The starting design is a 71-residue minibinder with two helices, set against a BON domain-containing protein from unclassified Bdellovibrionales.

Target: MKKTYTRLEINQMVRRNLQANCIDLTQVNYSSSLRTIRLYGRLVKNTGKDLVIKEIENIMRVLQAIPGIMDITFDLDNWNISAGSITPKGSKKKDEKKKEENAHKEPNTMPDDLE

Starting binder: PSAAERAARIARINAIIEPLVTLKFYLQDIADNTADALGGSPDDRERARRLVRRPLRRIRRAFDRLRRLRQ

Predicted structure:
């Protein structure tokens, strides 16, 4: 039995999964190809509250169970997700409250392009 | 404002947000389908995304305003 879903059907399954977890669809985006799903943007709940790691794991598990999907890539602004690791990221838009020092407090090796 | 009045306002704003979410995802699907028609390479996907970049940006700005009004 072959279960091949169209990209539109896969996207609908992704949308339903995110909605079931109360995710704010105005801030998250997704795209799919034949065998992959990519989530990007910000993953937050409709209430503005953060997800707990278990909720992220549940989202991953349900998406992984979609027939034909081999890989799920997360490119989120507020979470670092990789195999076996789920950790929050700082807010990109304002987190530099410590920017402070971009100026090289941290010696990132030199950017030798100018100055 | 009463709880009922606030709930009614939120419901009206959500009724505006829902079709915009649907439109956002249709535009993203259009870009994906265009990329596939062009060959499906990463470069084709970037070119296809440019076709919908401006309307998606406008929808994102509308979401920002609607979320603030919903609070």
């Amino acid at each position: 039995m072959k279960k091949t879903y169209t990209r539109l059907e896969i996207n609908q399954m992704v949308r339903r999964n995110l909605q079931a977890n109360c995710i704010d669809l105005t801030q998250v985006n997704y795209s799919s190809s034949l065998r992959t799903i990519r989530l990007y943007g910000r993953l937050v709940k409709n209430t503005g509250k953060d997800l707990v790691i278990k909720e992220i794991e549940n989202i991953m598990r349900v998406l992984q169970a979609i027939p034909g999907i081999m890989d799920i890539t997360f490119d989120l602004d507020n979470w670092n997700i990789s195999a076996g690791s789920i950790t929050p990221k700082g807010s990109k838009k304002k987190d530099e409250k410590k920017k402070e020092e971009n100026a090289h407090k941290e010696p990132n090796t030199m950017p030798d392009d100018l100055e | 404002p009463s709880a009922a009045e606030r709930a009614a306002r939120i419901a009206r704003i959500n009724a505006i947000i829902e079709p915009l979410v649907t439109l956002k995802f249709y535009l993203q699907d259009i870009a994906d389908n265009t990329a596939d028609a062009l060959g499906g390479s990463p470069d084709d996907r970037e070119r296809a995304r440019r076709l919908v970049r401006r309307p998606l940006r406008r929808i994102r700005r509308a979401f920002d305003r609607l979320r603030r009004l919903r609070q």

The binder's first helix supplies most of the interface, reaching target R7, R15 and the stretch from L25 to Y30. Its second helix rests against the target loop at T26 and Q27. Nothing here is measured: every structure and every effect on binding is a model's prediction. All mutations are in the binder, and each trial is compared with the baseline, the best design so far.

True or false: F25L, replacing a ring that lies against target Y30, boosts predicted affinity. True, and it becomes the baseline. The binder shifts, and leucine keeps Y30 while reaching target N11, Q12 and R15. The smaller, branched side chain probably fits better between the target's helix and strand.

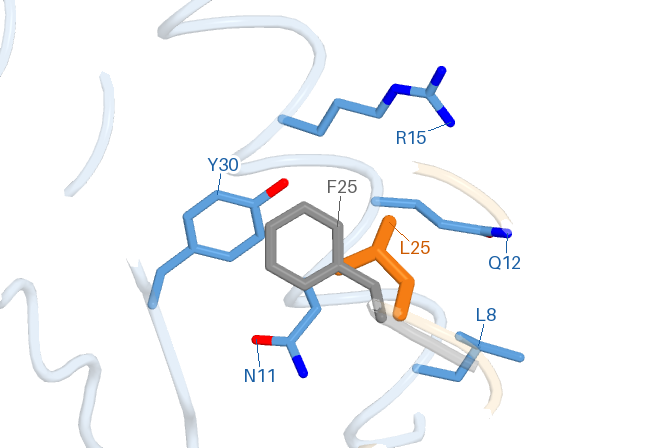
F25L beside target L8, N11, Q12, R15 and Y30, with the old side chain gray, the new one orange and target residues blue. Here and below, any dashes link polar atoms that lie close in one sampled model; the text goes by what most predictions agree on, which may be fewer bonds.

Would R53K+R67M change predicted binding? Binder R53 has no lasting contact, while R67 hydrogen-bonds to target T26 and leans on Q27. Yes, binding comes out far weaker, with no reliable placement of the binder. Methionine cannot donate arginine's hydrogen bonds, making it the likelier cause, though the mutations are not separated.

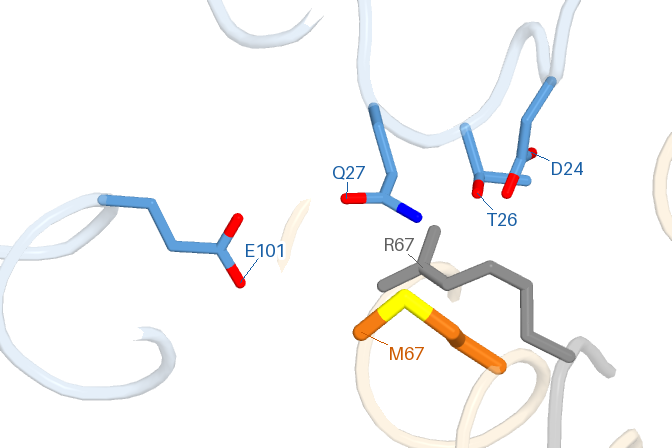
R67M with target D24, T26, Q27 and E101.

Is E18R+K24H+R61M predicted to be the better binder? Binder E18 pairs with target R15 and bonds to Q19, K24 bonds to target V28 and N29, and R61 grazes the target's tail. No, it is predicted worse. Arginine merely rests on Q19, histidine only brushes N29, and methionine finds no steady partner. The lost polar bonds plausibly share the blame.

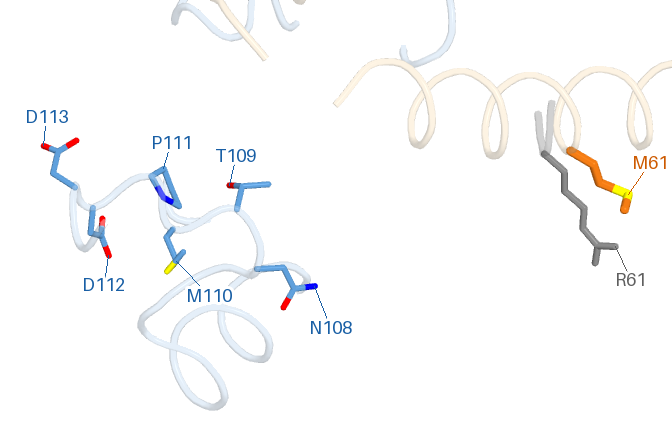
R61M with target residues N108 through D113.

Does D64S+R70L weaken binding? Binder D64 has no steady target partner, and R70 forms a salt bridge with target D24. Yes, predicted binding falls sharply, and the binder's position becomes uncertain. Leucine cannot keep that charge pair, although D64S may also contribute.

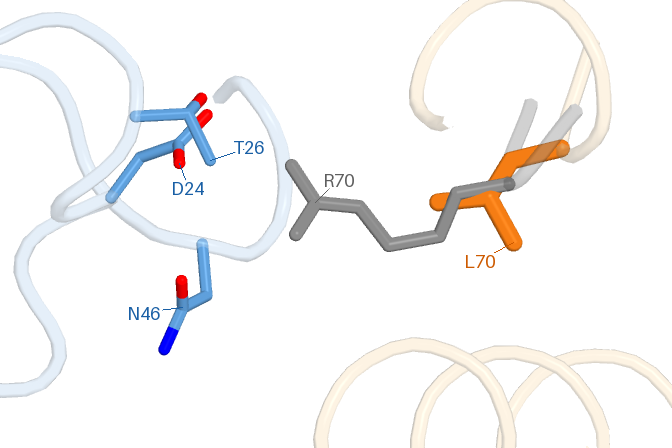
R70L on the baseline pose, with target D24, T26 and N46.

Would ordering R67E, which reverses the charge of the arginine holding target T26 and Q27, give me a better binder? No, a far worse one is predicted, with no dependable pose. This mutation stands alone, so R67 itself matters. Glutamate, like methionine, lacks its hydrogen-bond donors, and may also be repelled by target D24.

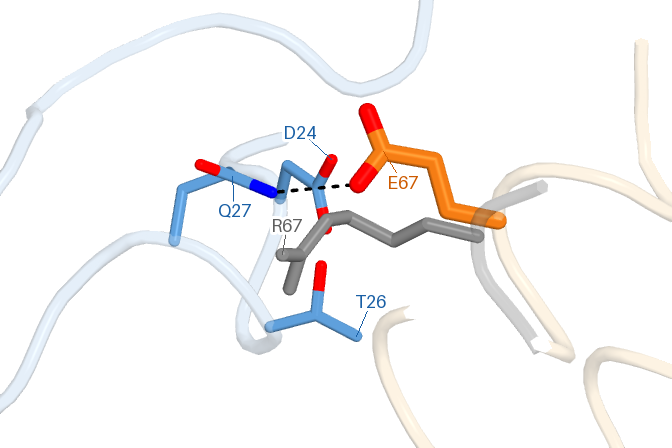
R67E with target D24, T26 and Q27.

Will E18Y+N33Y+R45G let the binder engage more strongly? Binder E18 bonds to target R15 and Q19, N33 skims target R7, and R45 sits near that same positive charge. No, much less strongly in the model, which finds no convincing arrangement. Any relief from repulsion may be outweighed by the lost salt bridge, added bulk or a helix loosened by glycine.

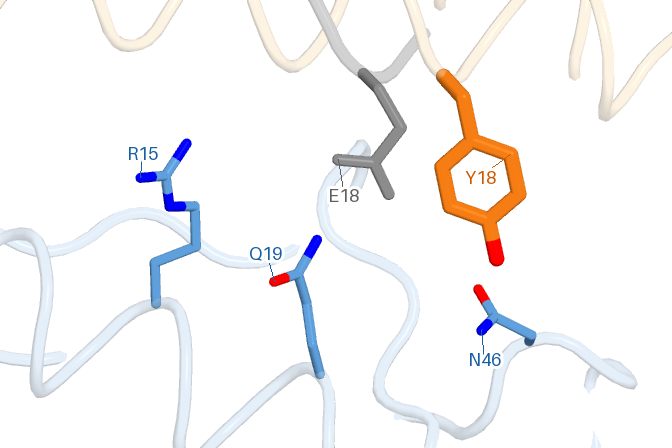
E18Y with target R15, Q19 and N46.

True or false: T22I+L56M raises predicted affinity, given that binder T22 hydrogen-bonds to target R15 and L56 has no steady contact. True, and both mutations join the baseline. Isoleucine packs against R15, methionine stays off the target, and binder N33 gains a bond to target R7. Arginine's hydrocarbon stem may welcome a nonpolar neighbor, but neither mutation is tested alone.

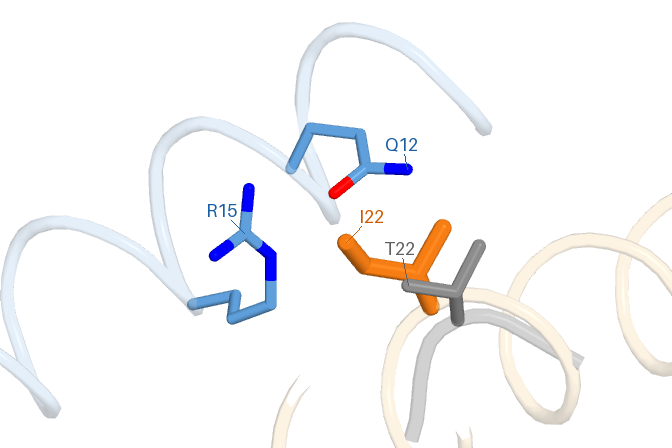
T22I with target Q12 and R15.

Would D32Y, replacing an aspartate that lies against target R7, alter predicted binding? Yes, it comes out weaker. Tyrosine also lies against R7, but the pose moves and binder N33 loses its bond to that arginine. Removing a negative charge beside R7 may be costly in this setting.

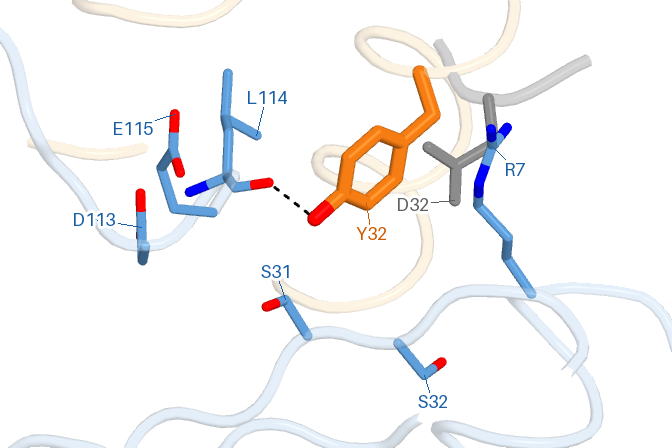
D32Y with target R7, S31, S32, D113, L114 and E115.

Is P1N, at a terminal residue with no steady target contact, predicted to bind better? No, it is predicted comparable, and the baseline stands. Asparagine finds no partner either, as suits a position away from the interface.

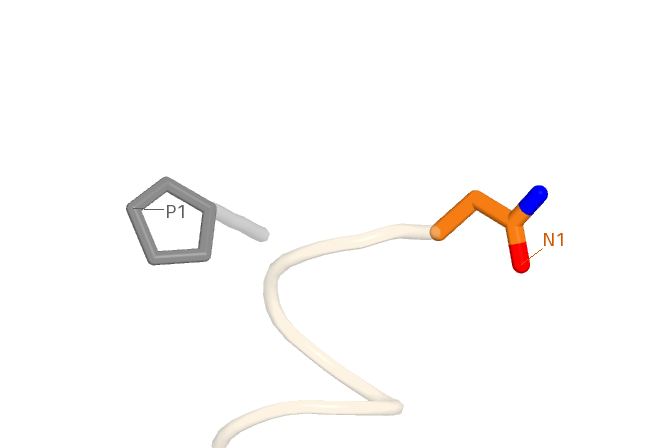
P1N, with no target residue close enough to draw.

Does F63L, removing a ring that rests on target T26, weaken binding? Yes, according to the model. Leucine hardly reaches T26, and binder R67 loses its hydrogen bonds there. The ring probably both covers the threonine and steadies the neighboring arginine.

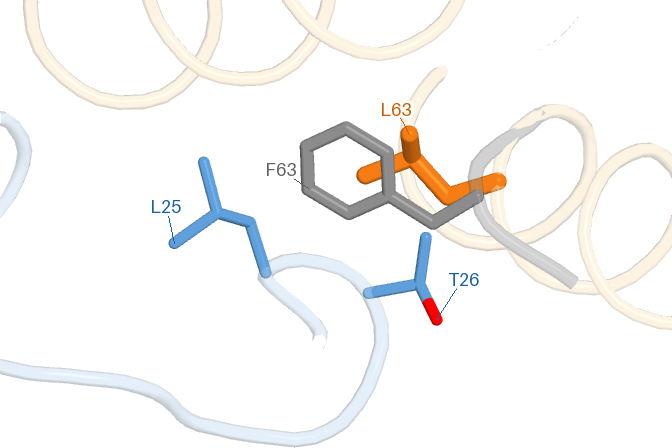
F63L with target L25 and T26.

Would ordering Q28K+V52I get me a better binder? Binder Q28 bonds to the backbone of target Y30, and V52 has no lasting contact. No, the prediction is worse. Lysine keeps the backbone bond and isoleucine stays clear of the target. The pose shifts and binder N33 releases target R7, but the contacts explain little more.

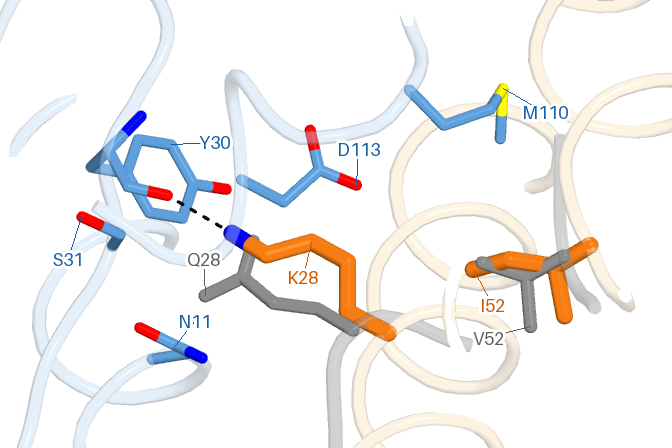
Q28K+V52I with target N11, Y30, S31, M110 and D113.

Will D32Y+V52I, changing the aspartate against target R7 and the valine off the interface, strengthen engagement? No, it is modelled as weaker. Tyrosine touches target R7 and L114, while binder Q28 loses its bond to target Y30. The extra packing apparently does not compensate, and V52I does not rescue D32Y.

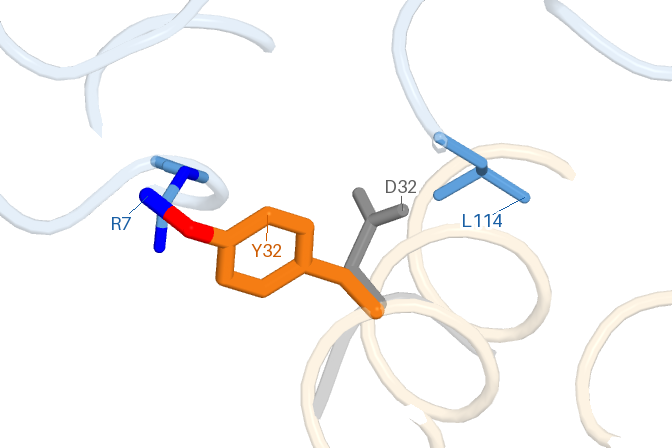
D32Y with target R7 and L114.

True or false: L25D+Q28K+D32Y increases predicted affinity. Binder L25 nestles among target N11, Q12, R15 and Y30, Q28 bonds to the Y30 backbone, and D32 meets target R7. True, and all three enter the baseline. Aspartate forms a salt bridge with R15, which binder E18 gives up, and hydrogen-bonds to Y30. Lysine and tyrosine keep their predecessors' contacts. Both appeared in weaker variants earlier, which points toward D25, though the three may depend on one another.

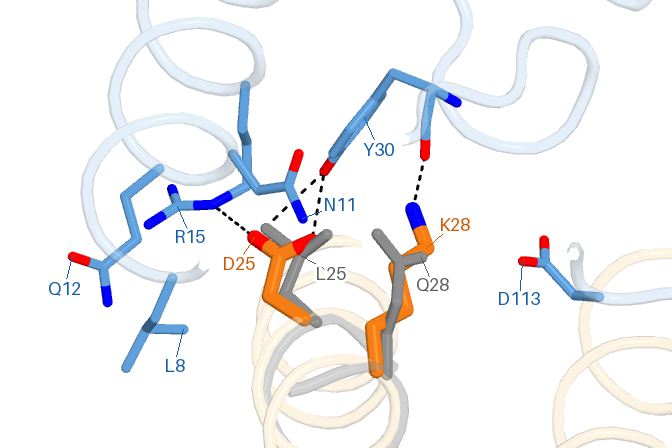
L25D+Q28K with target L8, N11, Q12, R15, Y30 and D113.

Would Y32L+R45E make any difference, with binder Y32 lying on target R7 and R45 now lacking a steady contact? Yes, predicted binding is weaker. The pose shifts, leucine still meets R7, and glutamate gains no partner. An aromatic face may suit the arginine better than leucine does, but the contacts do not settle which mutation is responsible.

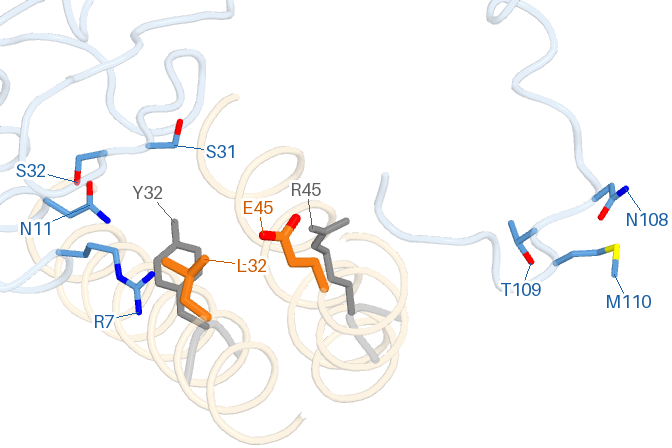
Y32L+R45E with target R7, N11, S31, S32, N108, T109 and M110.

Is D25S, replacing the aspartate bonded to target R15 and Y30, predicted to be the better binder? No, it is predicted far worse. Serine only grazes target L8 and N11, and binder D36 loses its salt bridge with target R7. Binder E18 pairs with R15 again, without making up the loss. A small polar group seems insufficient without aspartate's charge and reach.

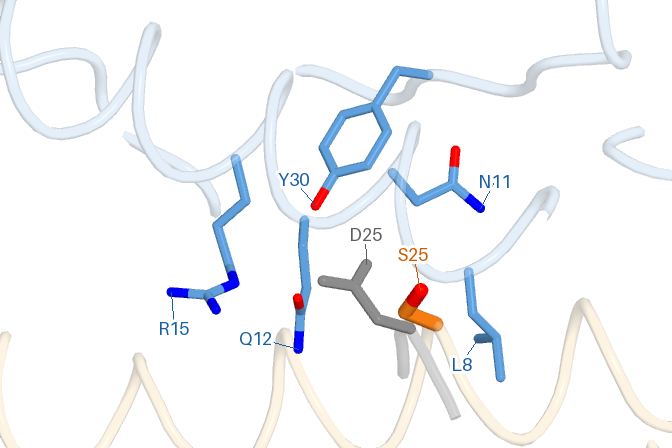
D25S with target L8, N11, Q12, R15 and Y30.

Does I17S+K28W+F63Q weaken binding? Binder I17 and F63 both press on target T26, and K28 bonds to the target's Y30 backbone. Yes, the predicted drop is large. Serine scarcely reaches T26, glutamine still touches it, and tryptophan trades the backbone bond for target D112 and D113. Thinner nonpolar cover over T26 and the lost bond could both contribute.

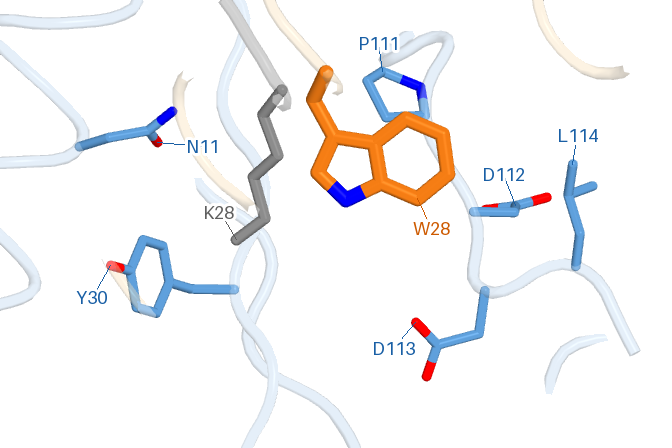
K28W with target N11, Y30 and P111 through L114.

Would ordering D25F, restoring the original ring in place of the aspartate that holds target R15 and Y30, give me a better binder? No, a far worse one is expected. Phenylalanine rests on Y30 but makes neither polar bond, and new charge pairs elsewhere do not compensate. Together with serine, this suggests that the site favors a carboxylate over either a small hydroxyl or bulk.

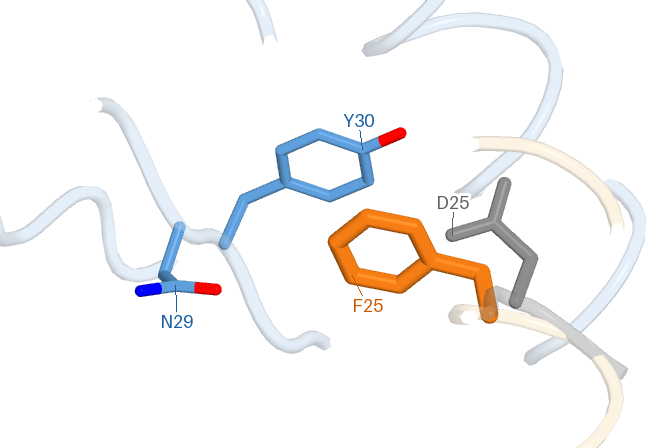
D25F with target N29 and Y30.

The best design overall carries T22I+F25D+Q28K+D32Y+L56M. It is predicted to bind far better than the start, with a confidently modelled interface.

Final binder: PSAAERAARIARINAIIEPLVILKDYLKDIAYNTADALGGSPDDRERARRLVRRPMRRIRRAFDRLRRLRQ

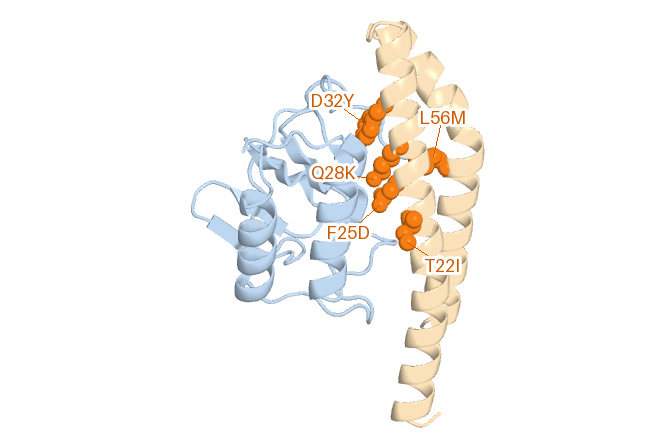
The final complex, with the target pale blue, the binder pale orange and side chains that differ from the start as orange spheres.

The predictions favor a binder that holds two patches of this target. At target R15 and Y30, they prefer aspartate at binder position 25, bonding to both, over serine or phenylalanine. At the target's T26 loop, they favor an aromatic ring at binder 63 and a hydrogen-bonding arginine at 67, where leucine and glutamate, respectively, are changes to avoid.

Support for the other positions is less direct. The favored design has nonpolar side chains at binder 17 and 22 against target T26 and R15, and arginine at 70 opposite target D24. Binder E18, K24 and K28 hydrogen-bond to target Q19, N29 and the Y30 backbone, while binder D36 pairs with target R7. Tyrosine at binder 32 is favored only in the company of D25 and K28, so avoid adding it alone, and avoid trading established polar bonds for mere bulk.